Engineer: An aspartate on one of the target's helices hydrogen bonds to the backbone of the antibody's CDR-L3 loop. The target is a PilZ domain-containing protein from Vibrionaceae.

Its sequence is: MSQDEYFSVHAHLKINVDVLPDDEHIPSEAEFGREIPLAFRIASECGDLDSSVEKEIQALQHDEGHALTKFLHAQNQKINLLLGFMLSQQDDPNLRYQTETFGASSLTFIARKAFKKGQHVRLKLFLENPPSAIYCYGSVYGCKEKNGKFAVGVKYIRLQEEDRDVLIRAALHQQQKLLRQRALERNS

The starting Fv is: VH: EVQLVQSGPEVKKPGASIKVSCRASGYTGENTLITWVRQAPGQGLEWMGWIVPNVDFTNSAQKFQGRVTMTTDTSTSTAYMEVRSLRSDDTAVYYCARAELDFGTIDGFAYWGQGTLVTVSS VL: DIVMTQSPLSLPVTLGQPASISCRSSRGGFFRRRRSTLNWFQQRPGQSPRRLIHNVSNRSSGVPDRFSGSGSRTDFTLKISRVEAEDVGVYYCMQGNFSLQTFGQGTKVEIK

In silico complex, binder last:
Amino acid sequence: MSQDEYFSVHAHLKINVDVLPDDEHIPSEAEFGREIPLAFRIASECGDLDSSVEKEIQALQHDEGHALTKFLHAQNQKINLLLGFMLSQQDDPNLRYQTETFGASSLTFIARKAFKKGQHVRLKLFLENPPSAIYCYGSVYGCKEKNGKFAVGVKYIRLQEEDRDVLIRAALHQQQKLLRQRALERNS
Amino acid sequence: EVQLVQSGPEVKKPGASIKVSCRASGYTGENTLITWVRQAPGQGLEWMGWIVPNVDFTNSAQKFQGRVTMTTDTSTSTAYMEVRSLRSDDTAVYYCARAELDFGTIDGFAYWGQGTLVTVSS
Amino acid sequence: DIVMTQSPLSLPVTLGQPASISCRSSRGGFFRRRRSTLNWFQQRPGQSPRRLIHNVSNRSSGVPDRFSGSGSRTDFTLKISRVEAEDVGVYYCMQGNFSLQTFGQGTKVEIK
């Protein structure tokens, strides 16, 4: 029916949640594209390049280029460290939360204070391995009290499709990892 | 060699549903993605959605959201695609195709089913 | 949204002569930044699509070397160096990633 819950995975991602004042409207699709900070655009480009480099490195592993392969891995690691540092400057500790779940349509997080259904939020999602980040807008779809805190659900209302692809890949990777971990624990 | 064998042709009335099956030989689950594509008579190919069988993750084209359901049965290596609330313009040949997941990319659909003709008429 | 635009939509060809089909994407970022690939499929009359080219230029197994793919960013081309009678059919380009998979309109190749 709706896209809200195609799939979500349990994961503790670092995010920033910035509640918009009631009188502030979310940007139009055109305004949103222009608003995305440079650091987030760079992160998107670097993520794609990292995958391309890794593919090339694997192609080299079967010849006398072993030293070159190690060098390329080291350079890629340096790029990821610099990217991680650049992205860390986008993280505001006063807006920081950690997700319980995330997917390509929505996320949930735990907060000490309640959020109001329908509130608009500006989101920064900080992904790892490789470092990446997503800048988007969402709307609170629910807030339920849980153990003296609040479980808050947010669905995305402004999100670039390039970033939706990133979220799908991240969610798929996380789910495969959890399934492997459960299989290993069952056999131990 | 991977082969995809689909269920046979069907005739349906408007408002009914149809469930098309796609059985894959050599199915592994973890590194594959099954996509569904349809082709109306005399028209081009149209992506409907995909499923990653081992994690049961799906994504559908916006046009089909709300009335298409994709599932798998890993015990029989079979993917299913169901369209509800059929209309006459859903008359088409429905194909499944298999892609490989390679380093976070979808590596082109080398293997296609033979197609399943679904005719929706009063 | 991504639109894949093929040109021409109808391509009458002479046996033994070269043929070329163009495919243009409305968004270049998907091909460069998000690991979208560009693929080419052939559909002979009455048959399922068959992959010819994947990842812009990689020929699939069993595809004759007279087929080649090239291009980057938004502009891609499928070439047939010498058309044979068996090459009659409709050719589709397609981009694919996890968020969206989009086919071009198709190019019908016919012998004059």
């Amino acid at each position: 029916m709706s896209q809200d819950e195609y799939f979500s995975v349990h994961a503790h991602l670092k995010i920033n949640v910035d509640v918009l004042p009631d009188d502030e409207h979310i940007p139009s699709e055109a305004e949103f594209g222009r608003e995305i900070p440079l650091a987030f655009r760079i992160a998107s480009e670097c993520g794609d390049l990292d995958s391309s480099v890794e593919k090339e490195i694997q192609a080299l592993q079967h010849d006398e280029g072993h030293a070159l392969t190690k060098f390329l891995h080291a350079q890629n690691q340096k790029i990821n460290l610099l990217l991680g540092f650049m992205l860390s400057q986008q993280d505001d500790p006063n807006l920081r939360y950690q997700t319980e779940t995330f997917g390509a349509s929505s996320l949930t997080f735990i907060a000490r204070k309640a959020f109001k259904k329908g509130q608009h939020v500006r989101l920064k999602l900080f992904l790892e391995n490789p470092p990446s980040a997503i800048y988007c807008y969402g709307s609170v779809y629910g807030c339920k009290e849980k153990n003296g805190k609040f479980a808050v659900g947010v669905k995305y209302i402004r999100l670039q499709e390039e970033d939706r692809d990133v979220l799908i890949r991240a969610a798929l990777h996380q789910q495969q990892k959890l399934l492997r971990q459960r299989a290993l624990e069952r056999n131990s | 060699e991977v082969q995809l064998v689909q269920s046979g042709p069907e005739v349906k009335k408007p408002g009914a549903s149809i469930k098309v099956s796609c059985r894959a030989s050599g199915y592994t689950g973890e590194n594959t993605l099954i996509t569904w594509v349809r082709q109306a008579p005399g028209q081009g190919l149209e992506w409907m959605g995909w499923i990653v069988p081992n994690v049961d993750f799906t994504n559908s084209a916006q046009k089909f959201q709300g009335r298409v359901t994709m599932t798998t049965d890993t015990s029989t290596s079979t993917a299913y695609m169901e369209v509800r609330s059929l209309r006459s313009d859903d008359t088409a040949v429905y194909y499944c195709a298999r892609a490989e997941l390679d380093f976070g990319t979808i590596d082109g659909f080398a293997y296609w089913g033979q197609g399943t003709l679904v005719t929706v008429s009063s | 949204d991504i639109v894949m635009t093929q040109s021409p939509l109808s391509l009458p060809v002479t046996l033994g002569q070269p043929a070329s089909i163009s495919c243009r994407s409305s968004r270049g970022g998907f091909f460069r930044r998000r690991r979208s690939t560009l693929n080419w499929f052939q559909q002979r009359p009455g048959q399922s699509p068959r992959r010819l080219i994947h990842n812009v230029s990689n020929r699939s197994s069993g595809v004759p070397d007279r087929f080649s793919g090239s291009g980057s960013r938004t502009d891609f081309t499928l070439k047939i160096s010498r058309v044979e009678a068996e090459d009659v059919g409709v050719y589709y380009c397609m981009q694919g990633n996890f968020s969206l998979q989009t086919f071009g309109q198709g190019t019908k190749v016919e012998i004059k």

What surrounds that aspartate?

Analyst: All the structures and outcomes here are computed from models of the interface, not measured. Numbering is sequential along each chain, with H: for heavy, L: for light and no prefix for the target. The aspartate is Asp165. Beyond it, Ile168, Arg169, Leu172, Gln175 and Leu179 line the helical face covered by CDR-L3 and CDR-H2.

Engineer: What happens with H:E30Y, H:F57L, H:N59K and L:N55T?

Analyst: The mutant scores far below the starting design. H:Glu30 originally bonds to Gln176 through its backbone, and H:Phe57 rests against Phe7, Val9, Ala171, Leu172 and Gln175. No reliable pose emerges afterward, so the responsible substitution is unclear.

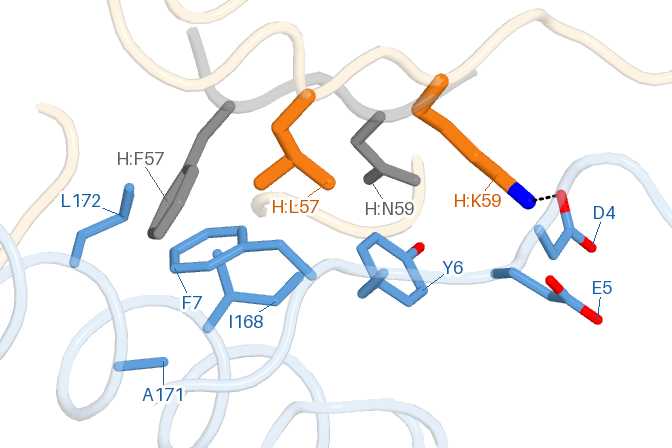
H:F57L and H:N59K are shown near Tyr6, Phe7 and Leu172, with old side chains gray, new ones orange and target residues blue. Here and below, any dashes link polar atoms that lie close in one sampled model; the text follows the consensus of the predictions, so the two can differ.

Engineer: And H:N54G, H:G104K, L:R27G and L:F98L?

Analyst: They are predicted to be tolerated. L:Arg27's salt bridge to Glu162 goes, and L:Leu98 keeps Asp165, Ile168 and Arg169 but misses Leu172. In the shifted pose, H:Lys104 touches Ser51 and H:Asp107 pairs with Lys55, so gains may offset losses.

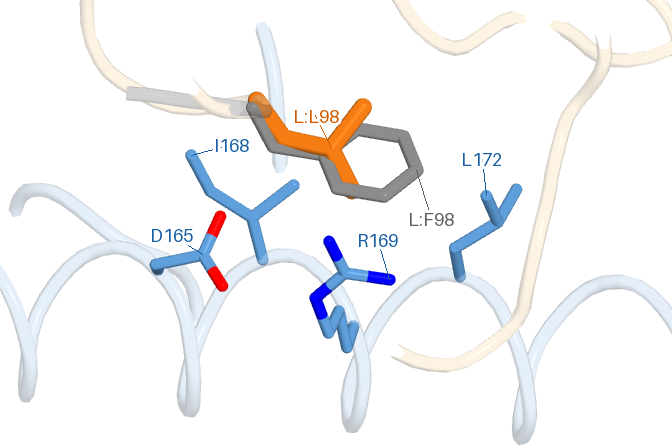
L:F98L is shown with Asp165, Ile168, Arg169 and Leu172.

Engineer: What about L:F30Y with L:S99I?

Analyst: This mutant is predicted to bind more weakly. L:Ile99 leans on Arg164 and Asp165 but lacks the serine's backbone bond to Asp165, and the Glu162 salt bridge disappears. A branched hydrophobe may suit this charged spot poorly. L:30 has no stable contact either way.

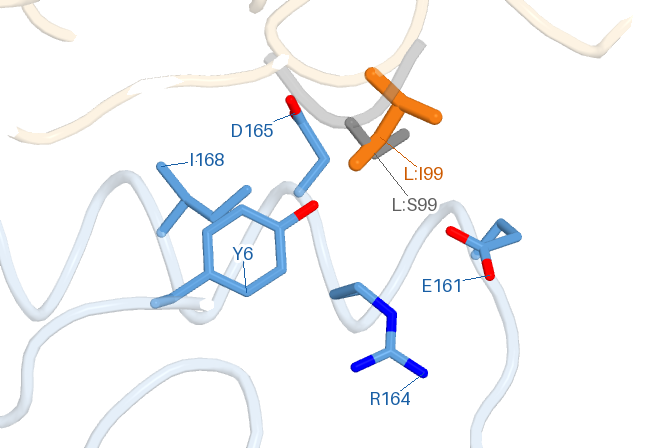
L:S99I is shown among Tyr6, Arg164 and Asp165.

Engineer: How do H:T58L, H:T105A, L:R33Q and L:F98M fare?

Analyst: They score level with the starting design. The pose moves, L:33 leaves Glu45, and L:Met98 holds Asp165, Ile168 and Arg169 without Leu172. Again, L:98 appears not to need an aromatic ring.

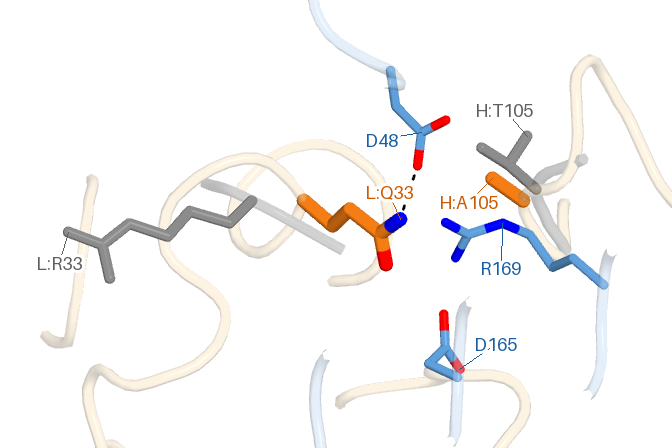
L:R33Q and H:T105A are shown near Asp48, Asp165 and Arg169, with the old binder overlaid on the new pose.

Engineer: What do L:F98I and L:S99F do together?

Analyst: They are predicted to be severely damaging. Both original residues bond to Asp165 through their backbones, and the mutant has no dependable pose. A ring at L:99 might crowd that arrangement, but the substitutions cannot be separated here.

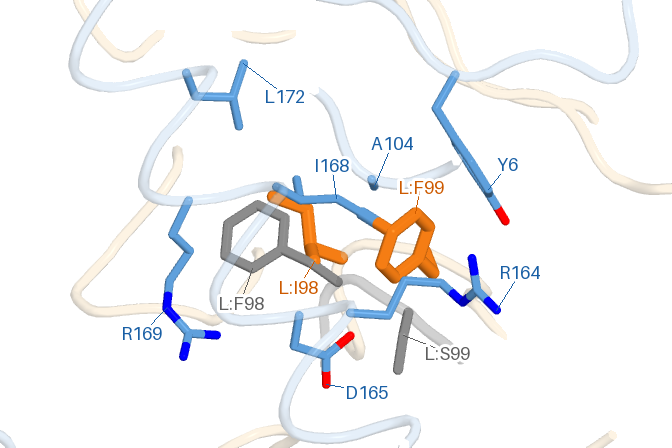
L:F98I and L:S99F are shown around Tyr6, Asp165 and Ile168.

Engineer: And H:F57L, H:D102A, L:F30P and L:S99P?

Analyst: The mutant is far inferior by the score, and its placement is uncertain. Proline lacks the backbone NH that L:Ser99 could donate to Asp165, which is one plausible cause. The ring at H:57 is also gone.

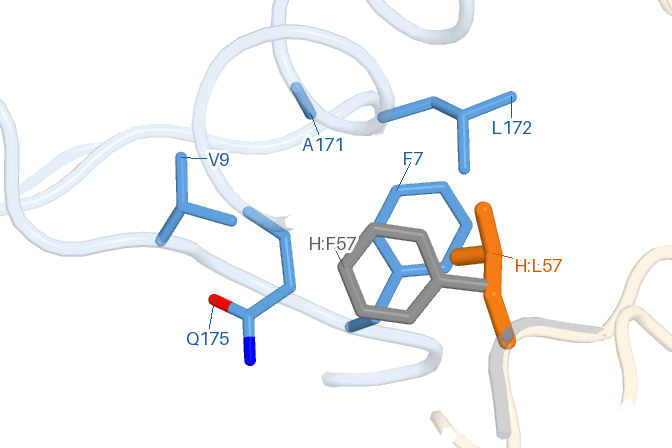
H:F57L is shown near Phe7, Val9 and Leu172, with the mutant overlaid on the earlier pose.

Engineer: What comes of H:V55A, H:F103Y, L:R27S and L:S99N?

Analyst: They are predicted to diminish binding sharply. No trustworthy pose shows why. The substitutions trim the valine against Gln175 and Leu179, remove Glu162's salt bridge partner and enlarge the residue beside Asp165.

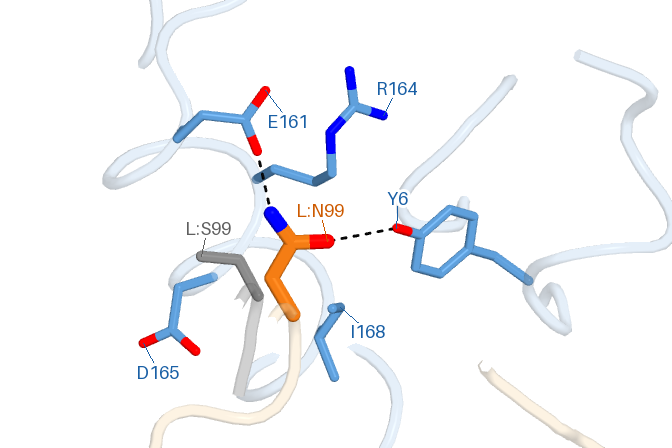
L:S99N is shown with Tyr6, Arg164 and Asp165.

Engineer: How about H:V55L, H:F57I, L:F31N and L:F98I?

Analyst: This mutant is predicted to bind more tightly and becomes the working design, carrying all four forward. H:Leu55 adds Gln176 to Gln175 and Leu179, while H:Ile57 retains Phe7, Leu172 and Gln175. L:Ile98 lies against Asp165, Ile168 and Arg169, and L:31 stays clear of the target. The pose adjusts, bringing H:Asn59 and L:Ser99 onto Tyr6 and letting H:Asp102 bond to Ser51. Aliphatic side chains may fit this helix better, though no single substitution can take the credit.

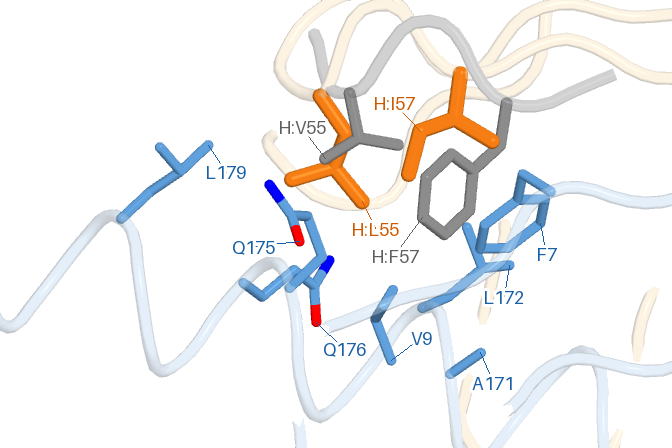
H:V55L and H:F57I are shown with Phe7, Leu172, Gln175, Gln176 and Leu179.

Engineer: On that background, what do H:L101V, H:T105S, L:F30S and L:S99A give?

Analyst: They score far below the working design. H:Leu101 packs against Leu172, which the shorter valine only grazes. L:Ala99 keeps the backbone bond to Asp165 but loses the hydroxyl's bond, and H:Asp102 no longer bonds to Ser51 in the altered pose.

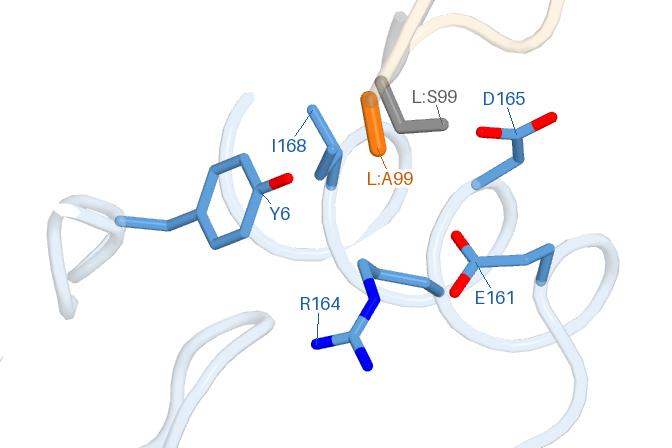
L:S99A is shown beside Tyr6, Arg164 and Asp165.

Engineer: And H:F103P with H:G104T?

Analyst: Predicted binding is essentially unchanged, so the working design stays. H:103 trades packing on His173 for a backbone bond to Arg169, and H:Thr104 reaches Ser51. This stretch of CDR-H3 seems adaptable.

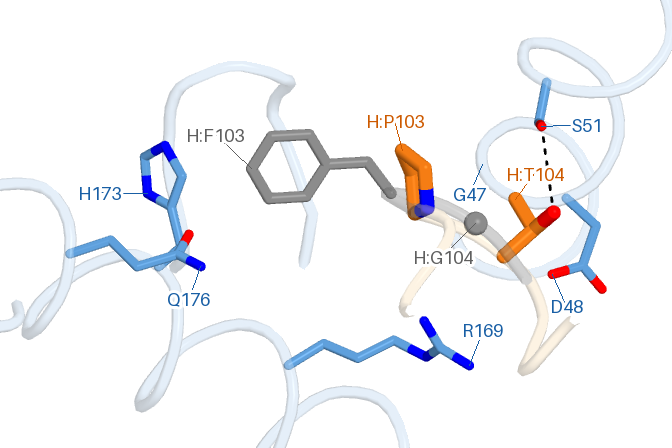
H:F103P and H:G104T are shown near Ser51, Arg169 and His173.

Engineer: What is the effect of H:E30N and H:D102Q?

Analyst: The pair is predicted to be damaging. H:Asn30 loses the backbone bond to Gln176, and H:Gln102 gives up the aspartate's bonds to Ser51 and Arg169. A short acidic side chain may suit that spot near Lys55, but either loss could matter.

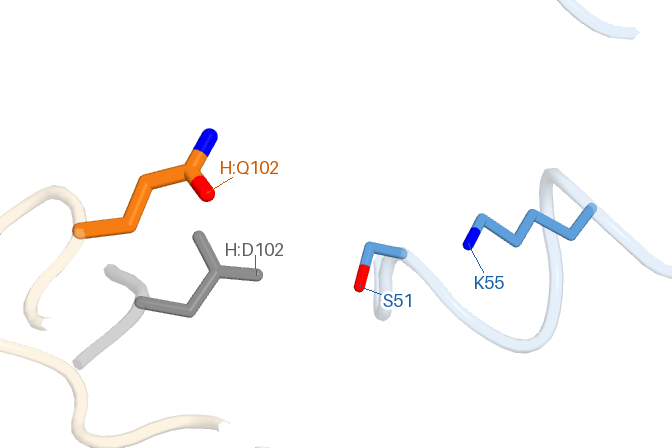
H:D102Q is shown with Ser51 and Lys55.

Engineer: What about H:F103Y and L:S99A?

Analyst: They are predicted to be tolerated, without displacing the working design. The ring at H:103 moves from His173 to Arg169. L:Ala99 preserves the backbone bond to Asp165, suggesting that small size matters more there than the hydroxyl.

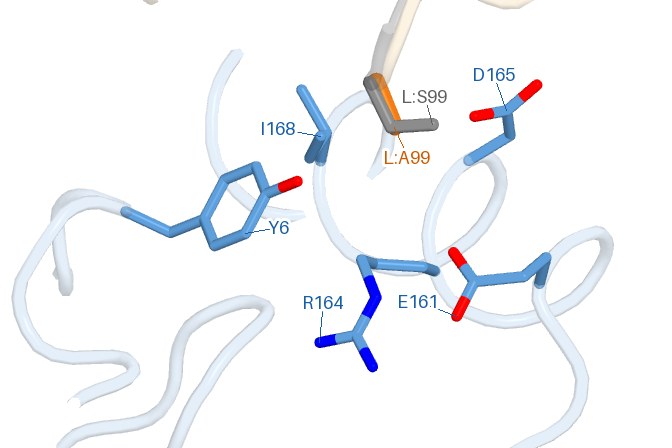
L:S99A is shown among Tyr6, Arg164 and Asp165.

Engineer: How do H:L101E, H:T105G, L:F30N and L:I98V compare?

Analyst: This mutant is inferior by the score. H:Glu101 abandons Leu172 to bond with Ser51 and Lys55, while the pose shifts and the H:Asp102 bond to Ser51 and H:Glu30 bond to Gln176 disappear. L:Val98 keeps the isoleucine's partners. The new salt bridge apparently does not repay the losses.

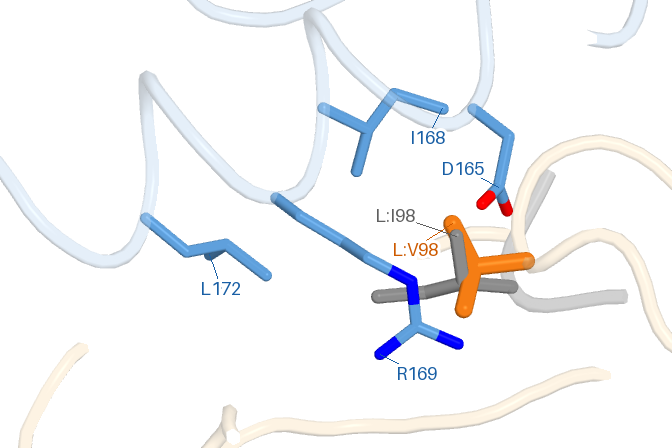
L:I98V is shown against Asp165, Ile168, Arg169 and Leu172.

Engineer: And H:L101V with L:F30S?

Analyst: The prediction is much weaker binding. H:Val101 still touches Leu172, but the pose moves, losing the H:Glu30 bond to Gln176 and L:Ser99's packing on Tyr6. These contacts hardly explain so large a drop. Leucine's reach may matter, or L:Phe30 may support its loop without touching the target. Every H:101 substitution comes with one at L:30, so both remain possible.

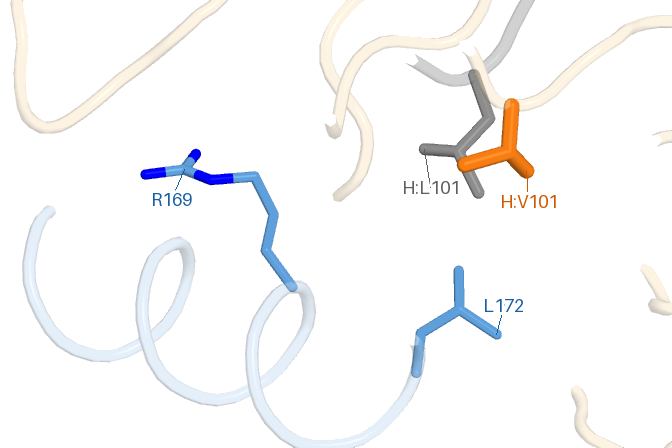
H:L101V is shown next to Arg169 and Leu172.

Engineer: What happens with H:I57L and L:S99Y?

Analyst: They score far below the working design, with no convincing pose. Tyrosine may be too bulky for the serine's place between Tyr6 and Asp165. Leucine may also fit poorly by Phe7 and Leu172, but it only ever appears at H:57 alongside other substitutions.

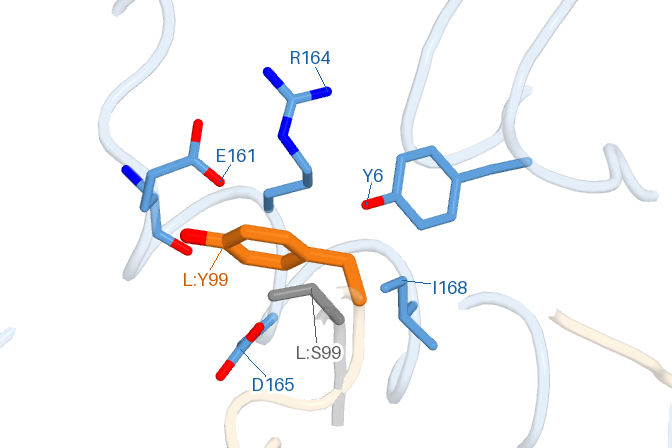
L:S99Y is shown near Tyr6, Arg164 and Asp165, with the mutant overlaid on the earlier pose.

Engineer: And H:N54E with H:I106F?

Analyst: They are predicted to boost binding, and both join the working design. H:Asn54 only brushes Leu179, whereas the longer, charged glutamate bonds to Gln176 and forms a salt bridge with Arg180. H:Asn31 also replaces H:Glu30 as a partner of Gln176. H:106 skims Arg169 before and after, so the glutamate is the likelier contributor, though it is not isolated.

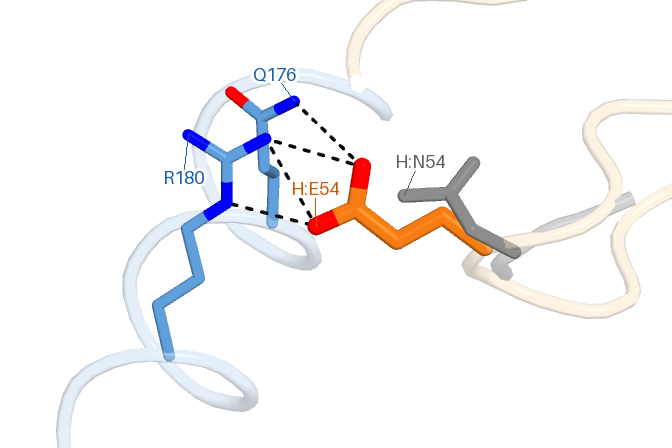
H:N54E is shown with Gln176 and Arg180.

Engineer: Which design is best overall?

Analyst: That one, with H:N54E, H:V55L, H:F57I, H:I106F, L:F31N and L:F98I. It scores far above the start, and its predicted interface is moderately confident.

Its sequence is: VH: EVQLVQSGPEVKKPGASIKVSCRASGYTGENTLITWVRQAPGQGLEWMGWIVPELDITNSAQKFQGRVTMTTDTSTSTAYMEVRSLRSDDTAVYYCARAELDFGTFDGFAYWGQGTLVTVSS VL: DIVMTQSPLSLPVTLGQPASISCRSSRGGFNRRRRSTLNWFQQRPGQSPRRLIHNVSNRSSGVPDRFSGSGSRTDFTLKISRVEAEDVGVYYCMQGNISLQTFGQGTKVEIK

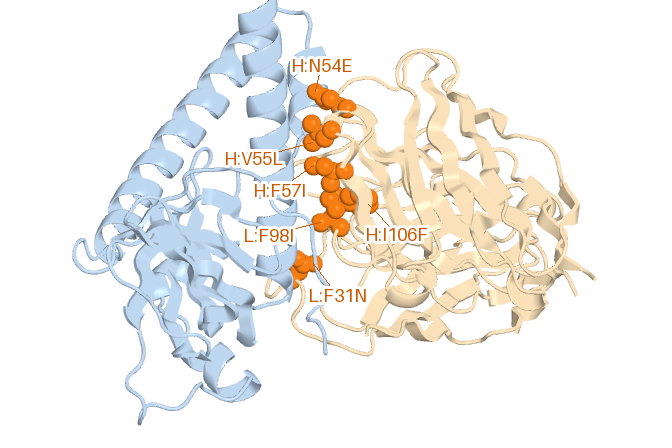
The whole final complex is shown with the target pale blue, the binder pale orange and the changed side chains as orange spheres.

Engineer: What does this target want from a binder?

Analyst: The predictions favor hydrophobic cover along the helix, with polar bonds around it. H:Trp50 and L:Ile98 cover Ile168, while H:Val52, H:Leu55 and H:Ile57 gather around Leu172, with the isoleucine also reaching Phe7. Asp165 takes backbone bonds from CDR-L3, which appears to work with various hydrophobic residues at L:98 but only a small serine or alanine at L:99. Acidic side chains suit the edges, with H:Glu54 at Gln176 and Arg180, H:Glu100 at Lys55 and H:Asp102 at Ser51. H:103 and H:104 seem permissive.

The predictions argue against larger residues or proline at L:99. With less certainty, because the substitutions come in groups, they also discourage leucine at H:57 and replacing H:Leu101, H:Asp102 or L:Phe30.